Nanobody substitutions against a Yarrowia 4'-phosphopantetheinyl transferase domain

The target is a 4'-phosphopantetheinyl transferase domain-containing protein from Yarrowia, possibly just one domain of it. Enzymes of this family attach the phosphopantetheine arm that carrier proteins need to work. The binder is a nanobody, a single antibody domain that reaches its target mainly through three loops, CDR1, CDR2 and CDR3. Both chains are numbered straight along the sequences shown.

Target: MTSIGVDILRTARIGQILAGKTRDRFVRKILHPTEITRMSKYPDHVQFVASTFSAKEALFKTLDRQDQKLFEFKEWYRGVDESTGRRLISNPDYRLMAHEEFVVSVSHDGDYTIANVLRKKKE

Starting nanobody: QVQLVESGGGLVQAEGSLRLSCLVSGDDFSDGTVGWYRQAPGKQREFVARINDRGLTLYADSVRGRFTISKDNSKKTLYLQMGSLQPEDTAVYYCRLLDGYDYWGQGTQVTVSS

Folding the sequences together gives this model.
């Protein structure tokens, strides 16, 4: 099975959330603990969160309805396959994780952040 | 600050039942996602079940239909009712809280004899 998810957002929307009183709640809801740690070392927190949120929205769109109902942003995390350099988004507790992979690409320019996720079978 | 203490493990015969508990002290139990993981000798730790802040449950395929996860927010306690136990369920069972950080308990041993 192969499917594609795409998400686009205005980066300033994330900037407004992170500047407001709900910053901590939003970050804890969207980011996995490993991503919170990485964010603390990344100079542009707004872009980091925008990229991660958009990637997870794109991921959500690749899931079937049953898995969408169970979806939690913070259970999934962005990473890199050390052997290939491919950017992935993973959840070890996802029932099909052993058989599938989710390849992610994020781009941003000007006012926008866009993410694409390709869900495909592992070899 | 946040501490997780598992209890209820022990020795049980195959086809038996056990109920595990995990008392969570400290910060917001009810807003986090809480779950059970297990590690058998010589194996990696594996997911068993979790329940999120909306009460939605997720189970590993190996335990679906036999185990039931639940929680009591007023007691800050997570439960795992384990039924139809098999020797393959033998492991140390760990409680986990995911809420900004990843918190783990020390584990409780479950041993299922044939």
């Amino acid at each position: 099975m192969t499917s594609i998810g795409v998400d686009i957002l205005r980066t300033a929307r994330i900037g407004q959330i992170l500047a407001g009183k709900t910053r901590d709640r939003f970050v804890r809801k969207i980011l996995h603990p490993t991503e919170i740690t990485r964010m603390s070392k990344y100079p542009d927190h707004v872009q980091f969160v925008a990229s991660t949120f958009s990637a997870k929205e794109a991921l959500f769109k690749t899931l079937d309805r049953q898995d969408q109902k169970l979806f939690e942003f913070k259970e999934w995390y962005r990473g890199v396959d050390e052997s290939t350099g491919r950017r992935l988004i993973s959840n070890p507790d996802y029932r099909l994780m052993a058989h599938e992979e989710f390849v992610v690409s994020v781009s941003h320019d000007g006012d926008y952040t866009i993410a694409n996720v390709l869900r495909k079978k592992k070899e | 600050q946040v501490q997780l203490v598992e209890s209820g493990g022990g020795l049980v015969q195959a086809e038996g039942s056990l109920r595990l508990s995990c008392l969570v002290s400290g910060d917001d139990f009810s807003d986090g996602t809480v779950g059970w993981y297990r590690q058998a000798p010589g194996k990696q730790r594996e997911f068993v079940a979790r329940i999120n802040d909306r009460g939605l449950t997720l189970y590993a395929d190996s335990v679906r239909g036999r185990f039931t996860i639940s929680k009591d927010n007023s007691k800050k306690t997570l439960y795992l009712q384990m039924g139809s136990l098999q020797p393959e369920d033998t492991a140390v069972y760990y409680c986990r809280l995911l809420d900004g950080y990843d918190y783990w308990g020390q584990g409780t041993q479950v041993t299922v004899s044939s």

Everything said here about structure or binding is computed from predicted models; nobody has measured any of it.

The site is a mostly helical surface with mixed charge. Target Arg25, Arg28, Lys29, Lys69 and Lys74 supply positive charge, Glu72, Glu75 and Asp93 supply negative charge, and Pro33, Ile36, Leu70 and Phe71 offer greasier patches. In the starting model, binder Arg50 (CDR2) pairs with target Glu75, binder Arg96 (CDR3) with target Asp93, and binder Asp99 (CDR3) with target Arg28. Binder Leu98 (CDR3) rests against target Pro33, Lys74 and Glu75. Each design below changes the best design so far, and its substitutions are kept only if it is predicted to do better.

1. Asp53→Glu with Leu56→Phe, both in CDR2 — call: much worse, by prediction. Binder Asp53 starts close to target Glu72, where like charges meet, while Leu56 lightly touches target Lys69 and Leu70. The model can't place the variant dependably, so there are no new contacts to read. Glu keeps the acid and Phe keeps the grease, so added size may be the trouble, but the pair can't be split. Neither is kept.

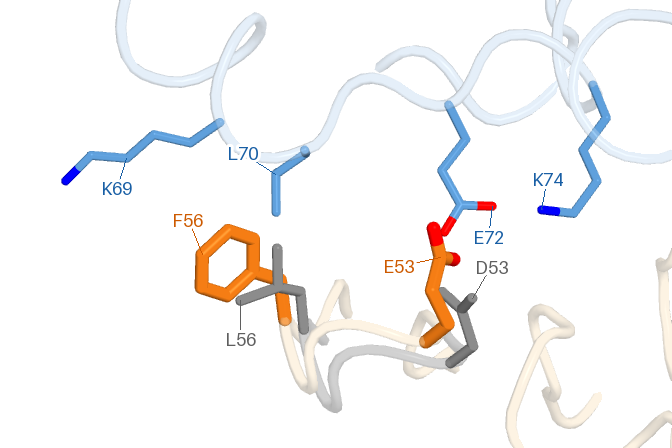
Binder Asp53→Glu and Leu56→Phe near target Lys69, Leu70, Glu72 and Lys74, with the old side chains in gray, the new ones in orange and the target's residues in blue. Only one of the repeated predictions is pictured each time, with dashes for its possible hydrogen bonds; only those that persist from model to model count as bonds in the text.

2. What Gly100→Phe does to predicted binding is weaken it, by a wide margin. Binder Gly100 sits in CDR3 and makes only light contact with target Arg28, Pro33 and Ile36. With Phe there, no trustworthy placement comes out. Glycine has no side chain and Phe has a large one, so a lack of room is a reasonable inference. The glycine stays.

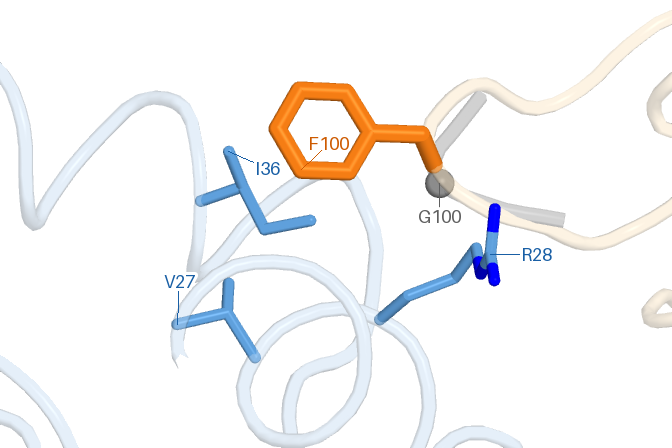
Binder Gly100→Phe, shown with target Val27, Arg28 and Ile36.

3. Against the target, the variant with Asp28→Ile (CDR1) and Leu58→Pro (CDR2) is predicted to perform better than the best design so far. Residue 28 has no steady target contact before or after. Residue 58 goes from grazing target Leu70 and Asp93 to resting on Leu70. Elsewhere, binder Thr33 gains a hydrogen bond to target Lys74, and Arg50 adds salt bridges to target Glu72 and Asp93 while losing its bond to the backbone of Leu70. The extra charge pairing may help, though the two substitutions share the credit. Both are carried forward.

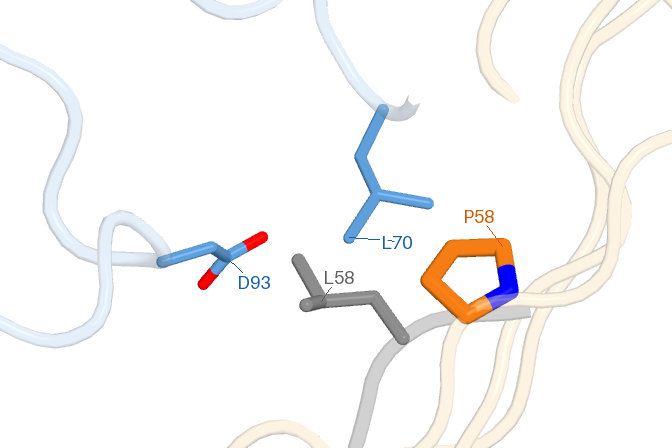
Binder Leu58→Pro, shown with target Leu70 and Asp93.

4. The predicted outcome of Arg54→Trp is a large loss of binding to the target. Binder Arg54, in CDR2, only brushes target Phe71 in this model, and Trp ends up with no steady contact at all. Trading a charged, flexible side chain for a bulky aromatic one apparently finds nothing to hold here, though so slight a contact hardly accounts for so large a drop. Arg54 remains.

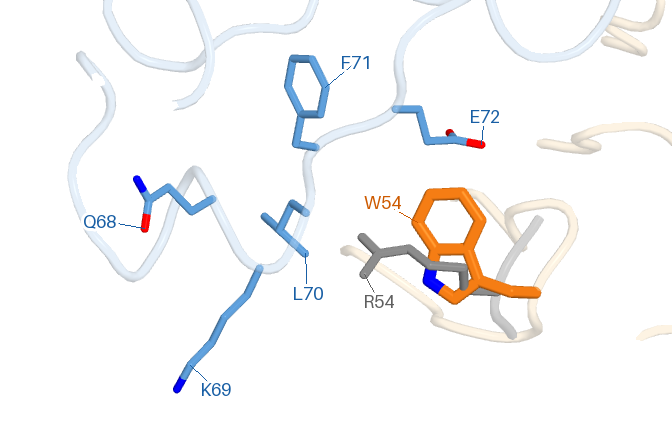
Binder Arg54→Trp, shown with target Gln68, Lys69, Leu70, Phe71 and Glu72.

5. Here's the takeaway for Asp53→His: predicted binding deteriorates badly. At this stage binder Asp53 makes only a light contact with target Lys29, and the His variant gets no dependable placement. His gives up the acid's negative charge in a neighborhood that includes target Lys29 and Lys74, which is a plausible reason for the loss. Asp53 stays.

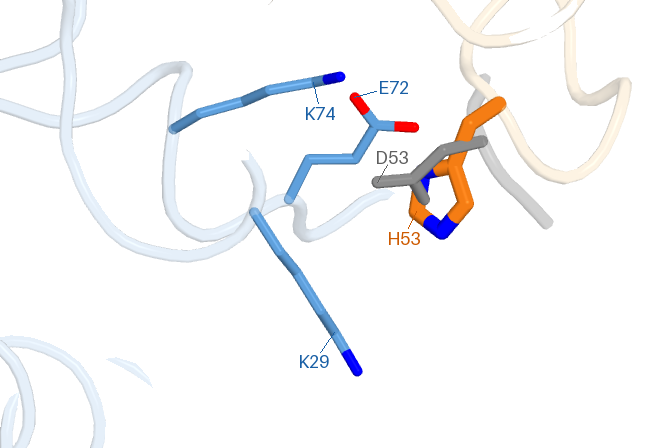
Binder Asp53→His, shown with target Lys29, Glu72 and Lys74.

6. If the binder is given Arg54→Tyr (CDR2) and Gly100→Ser (CDR3), it will likely bind the target much worse. Before the change, Arg54 brushes target Phe71, and Gly100 lightly meets target Arg28, Pro33 and Ile36. Afterward the model offers no reliable arrangement. Tyr, like Trp before it, removes the positive charge at 54, but Ser arrives at the same time, so the blame can't be assigned. Neither is kept.

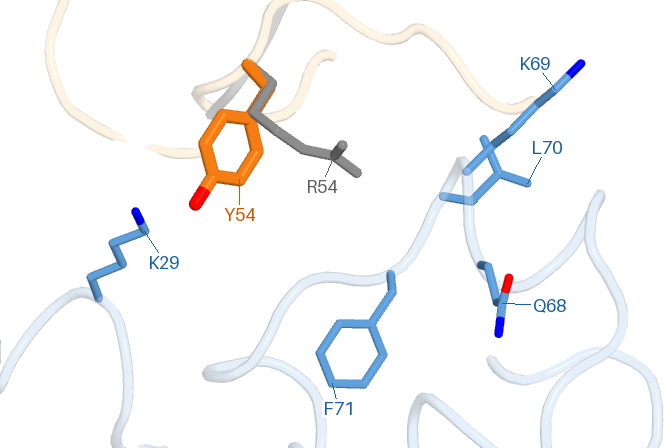
Binder Arg54→Tyr, laid onto the earlier design's pose, with target Lys29, Gln68, Lys69, Leu70 and Phe71.

7. Asn52→Thr (CDR2) with Asp99→Tyr (CDR3) — call: better, by prediction. Thr52 still rests on target Glu72, as Asn52 did. Tyr99 gives up the salt bridge to target Arg28 but lies against both Arg28 and Lys29. The backbones of binder Asp31 and Asp53 also gain hydrogen bonds, to target Lys29 and Glu72 respectively, while Arg50 loses its salt bridges to Glu72 and Asp93. An aromatic ring can sit well against long, positively charged side chains, which may outweigh the lost pairing. Both substitutions move into the best design so far.

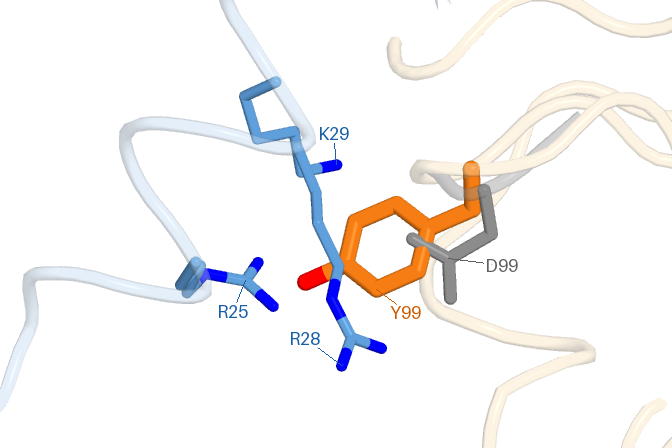
Binder Asp99→Tyr, shown with target Arg25, Arg28 and Lys29.

8. What Leu56→Pro (CDR2) plus Asp102→Leu (CDR3) does to predicted binding is weaken it, and heavily. Binder Leu56 now rests on target Lys69 and Leu70, while Asp102 just grazes target Pro33. The new version has no dependable pose. Pro is more rigid and reaches less far than Leu, so lost cover at 56 is possible, but the change at 102 clouds the reading. Both positions keep their residues.

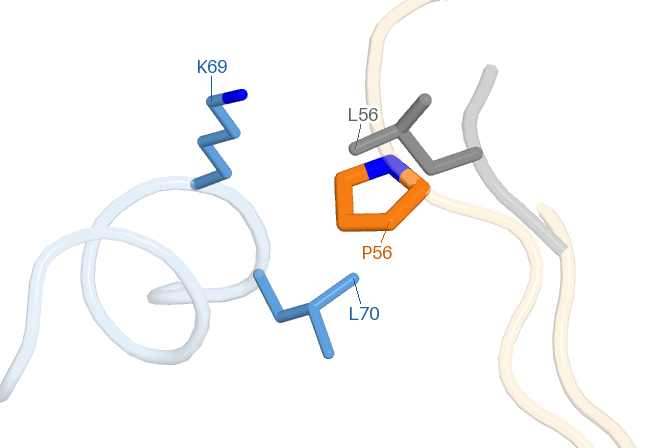
Binder Leu56→Pro, laid onto the earlier design's pose, with target Lys69 and Leu70.

9. Against the target, the Tyr101→Gly variant is predicted to perform better than the best design so far. Binder residue 101, in CDR3, lightly touches target Pro33 both before and after. The contacts therefore don't explain the gain; all that can be said is that a large aromatic side chain isn't needed here. Gly101 is carried forward.

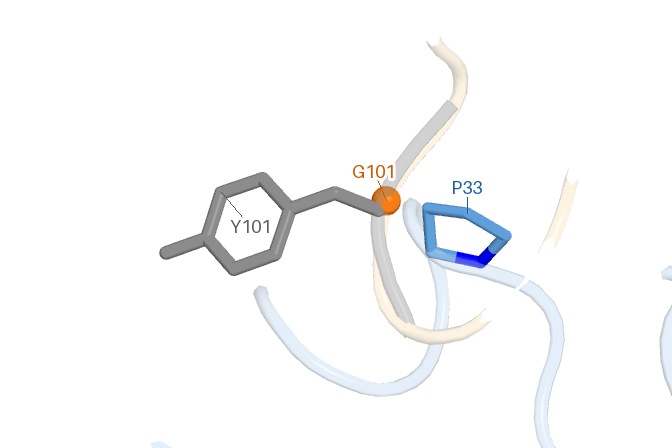
Binder Tyr101→Gly, shown with target Pro33.

10. The predicted outcome of Thr33→Ile (CDR1) with Thr52→Lys (CDR2) is a large loss of binding to the target. Thr33 hydrogen-bonds to target Glu72 and Lys74; Ile33 merely rests on them and on Glu75. Lys52 gains a salt bridge to Glu72, yet that doesn't rescue the design. Binder Asp31's backbone bond to target Lys29 goes too, as does Tyr99's contact with that lysine. Ile can't hydrogen-bond through its side chain, a likely part of the cost, but the two changes aren't separated. The threonines stay.

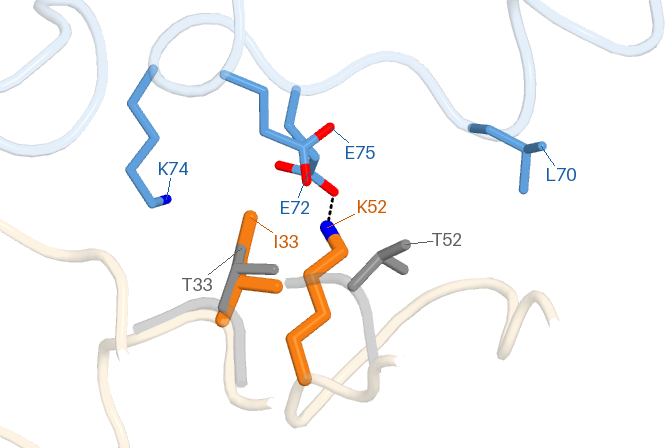
Binder Thr33→Ile and Thr52→Lys, shown with target Leu70, Glu72, Lys74 and Glu75.

11. Here's the takeaway for Arg50→Lys (CDR2) and Gly100→Gln (CDR3): predicted binding falls sharply. Binder Arg50 forms a salt bridge with target Glu75, and Gly100 sits lightly by target Arg28, Pro33 and Ile36. No trustworthy pose emerges with the new pair. Lys keeps the positive charge, so charge alone doesn't account for the loss; the bulk of Gln at 100 could, but that's a guess. Neither is kept.

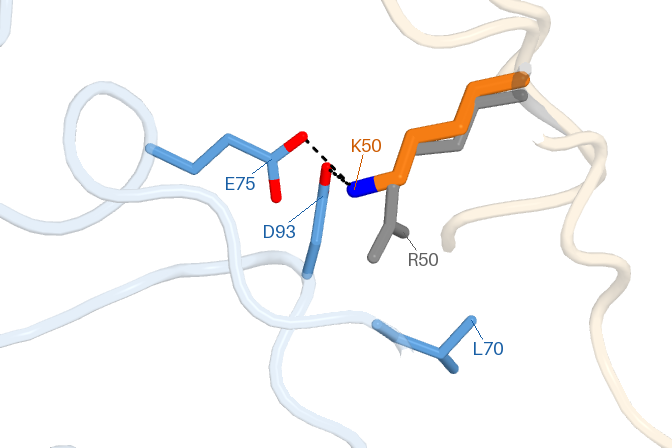
Binder Arg50→Lys, shown with target Leu70, Glu75 and Asp93.

12. If the binder is given Pro58→Tyr (CDR2) and Gly100→Trp (CDR3), it will likely bind the target far worse. Pro58 rests on target Leu70, and Gly100 makes its usual light contacts with Arg28, Pro33 and Ile36. The model again fails to settle. Trp is even bulkier than Phe, which failed alone at 100, so crowding there is a fair suspicion; Tyr58 can't be judged separately. Pro58 and Gly100 remain.

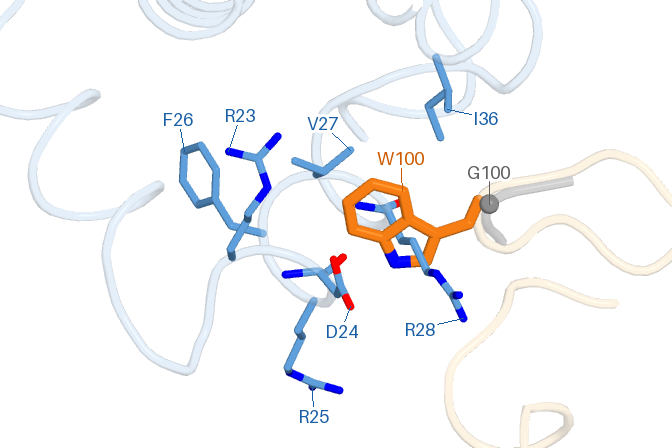
Binder Gly100→Trp, laid onto the earlier design's pose, with target Arg23, Asp24, Arg25, Phe26, Val27, Arg28 and Ile36.

13. Asp53→Phe — call: much worse, by prediction. In the best design so far, binder Asp53 (CDR2) has salt bridges to target Lys29 and Lys74, and its backbone hydrogen-bonds to Glu72 despite the like charge nearby. Phe53 keeps the backbone bond and still rests on Glu72, but both salt bridges vanish. Asp31's backbone bond to Lys29 and Tyr99's contact with it disappear as well. The missing negative charge is the likeliest reason. Asp53 stays.

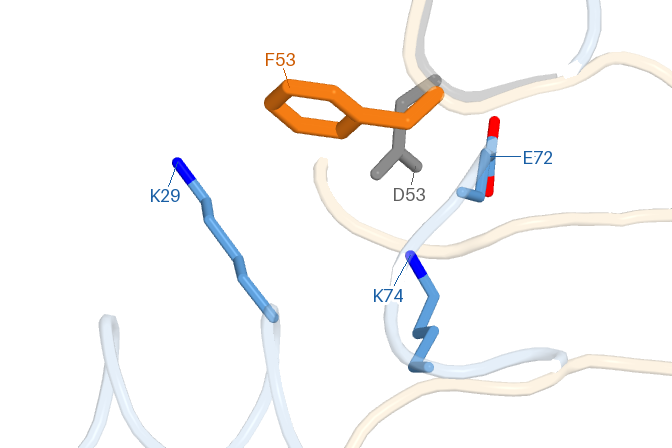
Binder Asp53→Phe, shown with target Lys29, Glu72 and Lys74.

14. What Leu98→Tyr does to predicted binding is weaken it, by a large amount. Binder Leu98, in CDR3, rests on target Pro33, Lys74 and Glu75. Tyr98 has no dependable placement. Tyr is larger and carries a polar hydroxyl, so it may not fit where a compact greasy side chain does. Leu98 is retained.

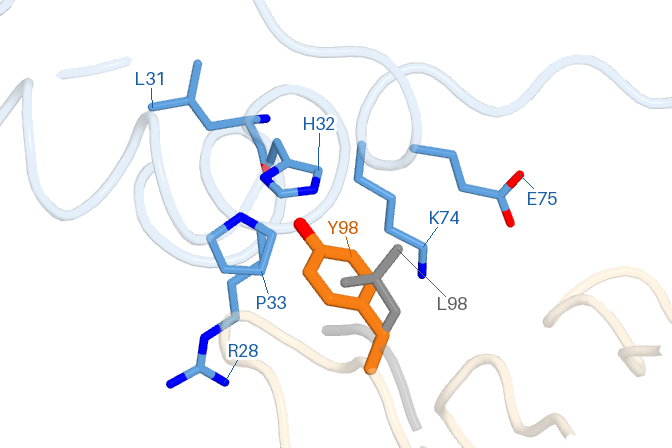
Binder Leu98→Tyr, shown with target Arg28, Leu31, His32, Pro33, Lys74 and Glu75.

15. Against the target, the Tyr99→Asp variant is predicted to perform far worse than the best design so far. This puts back the starting residue in CDR3. Asp99 regains a salt bridge to target Arg28 but loses the aromatic cover over Arg28 and Lys29. Asp31's backbone bond to Lys29 and Asp53's salt bridge to that lysine go too. Here, broad aromatic contact seems worth more than one charge pair. Tyr99 stays.

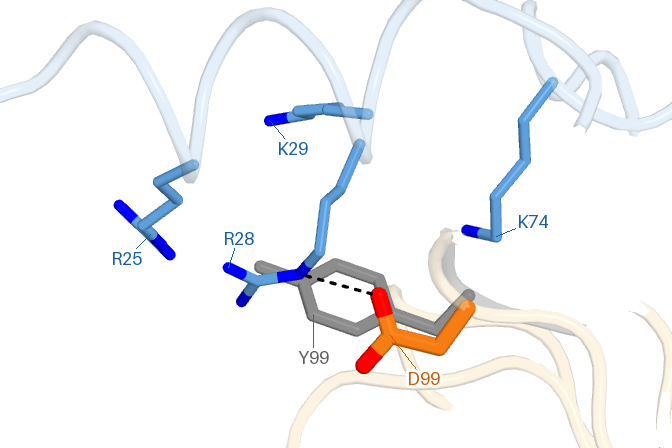
Binder Tyr99→Asp, shown with target Arg25, Arg28, Lys29 and Lys74.

16. The predicted outcome of Ile28→Val with Asp31→Tyr, both in CDR1, is a loss of binding to the target. Residue 28 only grazes target Arg28 either way. Asp31 has a salt bridge to target Arg25 and a backbone bond to Lys29, whereas Tyr31 barely meets either residue. Losing a negative charge beside two positive residues is the probable cause, though the substitutions were made together. Neither is kept.

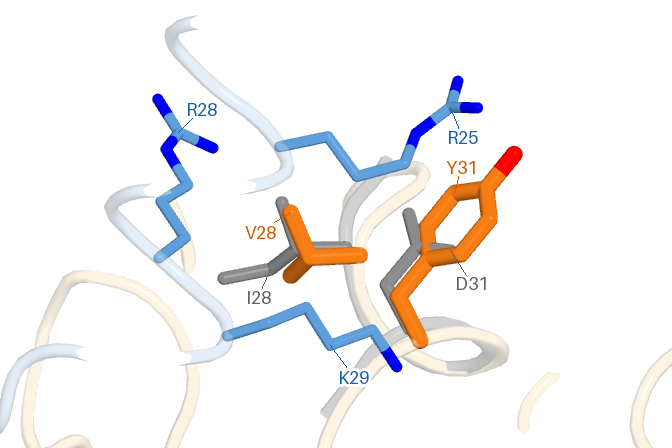
Binder Asp31→Tyr and Ile28→Val, shown with target Arg25, Arg28 and Lys29.

The overall best is therefore the design with Asp28→Ile, Asn52→Thr, Leu58→Pro, Asp99→Tyr and Tyr101→Gly, predicted to bind far better than the starting nanobody.

Final nanobody: QVQLVESGGGLVQAEGSLRLSCLVSGDIFSDGTVGWYRQAPGKQREFVARITDRGLTPYADSVRGRFTISKDNSKKTLYLQMGSLQPEDTAVYYCRLLYGGDYWGQGTQVTVSS

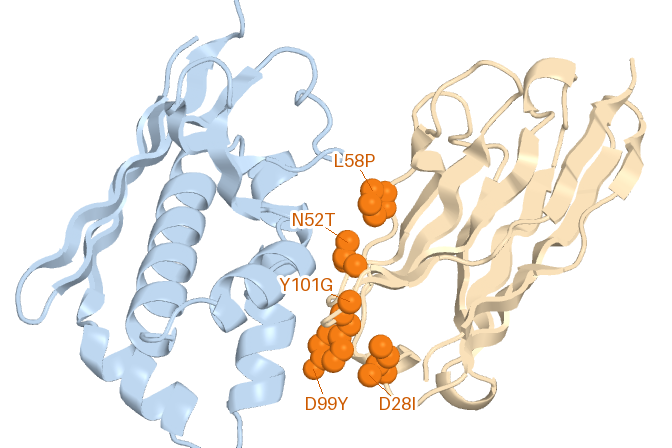
The whole final complex, with the target in pale blue, the binder in pale orange and the side chains that differ from the start as orange spheres.

What does this target want from a binder? Around its Arg25, Arg28, Lys29 and Lys74, the predictions favor acids at binder positions 31 and 53 and an aromatic ring at 99. Asp53 loses out to His and Phe; Glu also fails, but only alongside another change. Facing the target's acids, they favor Arg50 near Glu75, Arg96 near Asp93, and a small hydroxyl residue, Thr33, bonding to Glu72 and Lys74. Arg50 was tested only in a pair, and Arg96 never was. Arg54 is worth keeping too: Trp fails there alone, and in the final model the arginine side chain bonds to the backbone of target Lys69 and Phe71.

For the greasier spots, the predictions favor Leu98 over Tyr beside Pro33, and Leu56 and Pro58 against Leu70, the last two with less certainty because their changes came in pairs. Keep Gly100: Phe fails there alone, and Ser, Gln and Trp fail in company. Gly101 is favored over Tyr, for reasons the contacts don't show. Above all, avoid bulk at 100, avoid losing the negative charge at 53, and don't assume a new salt bridge makes up for lost contacts: Lys52 and Asp99 each gain one in designs that are predicted to do far worse.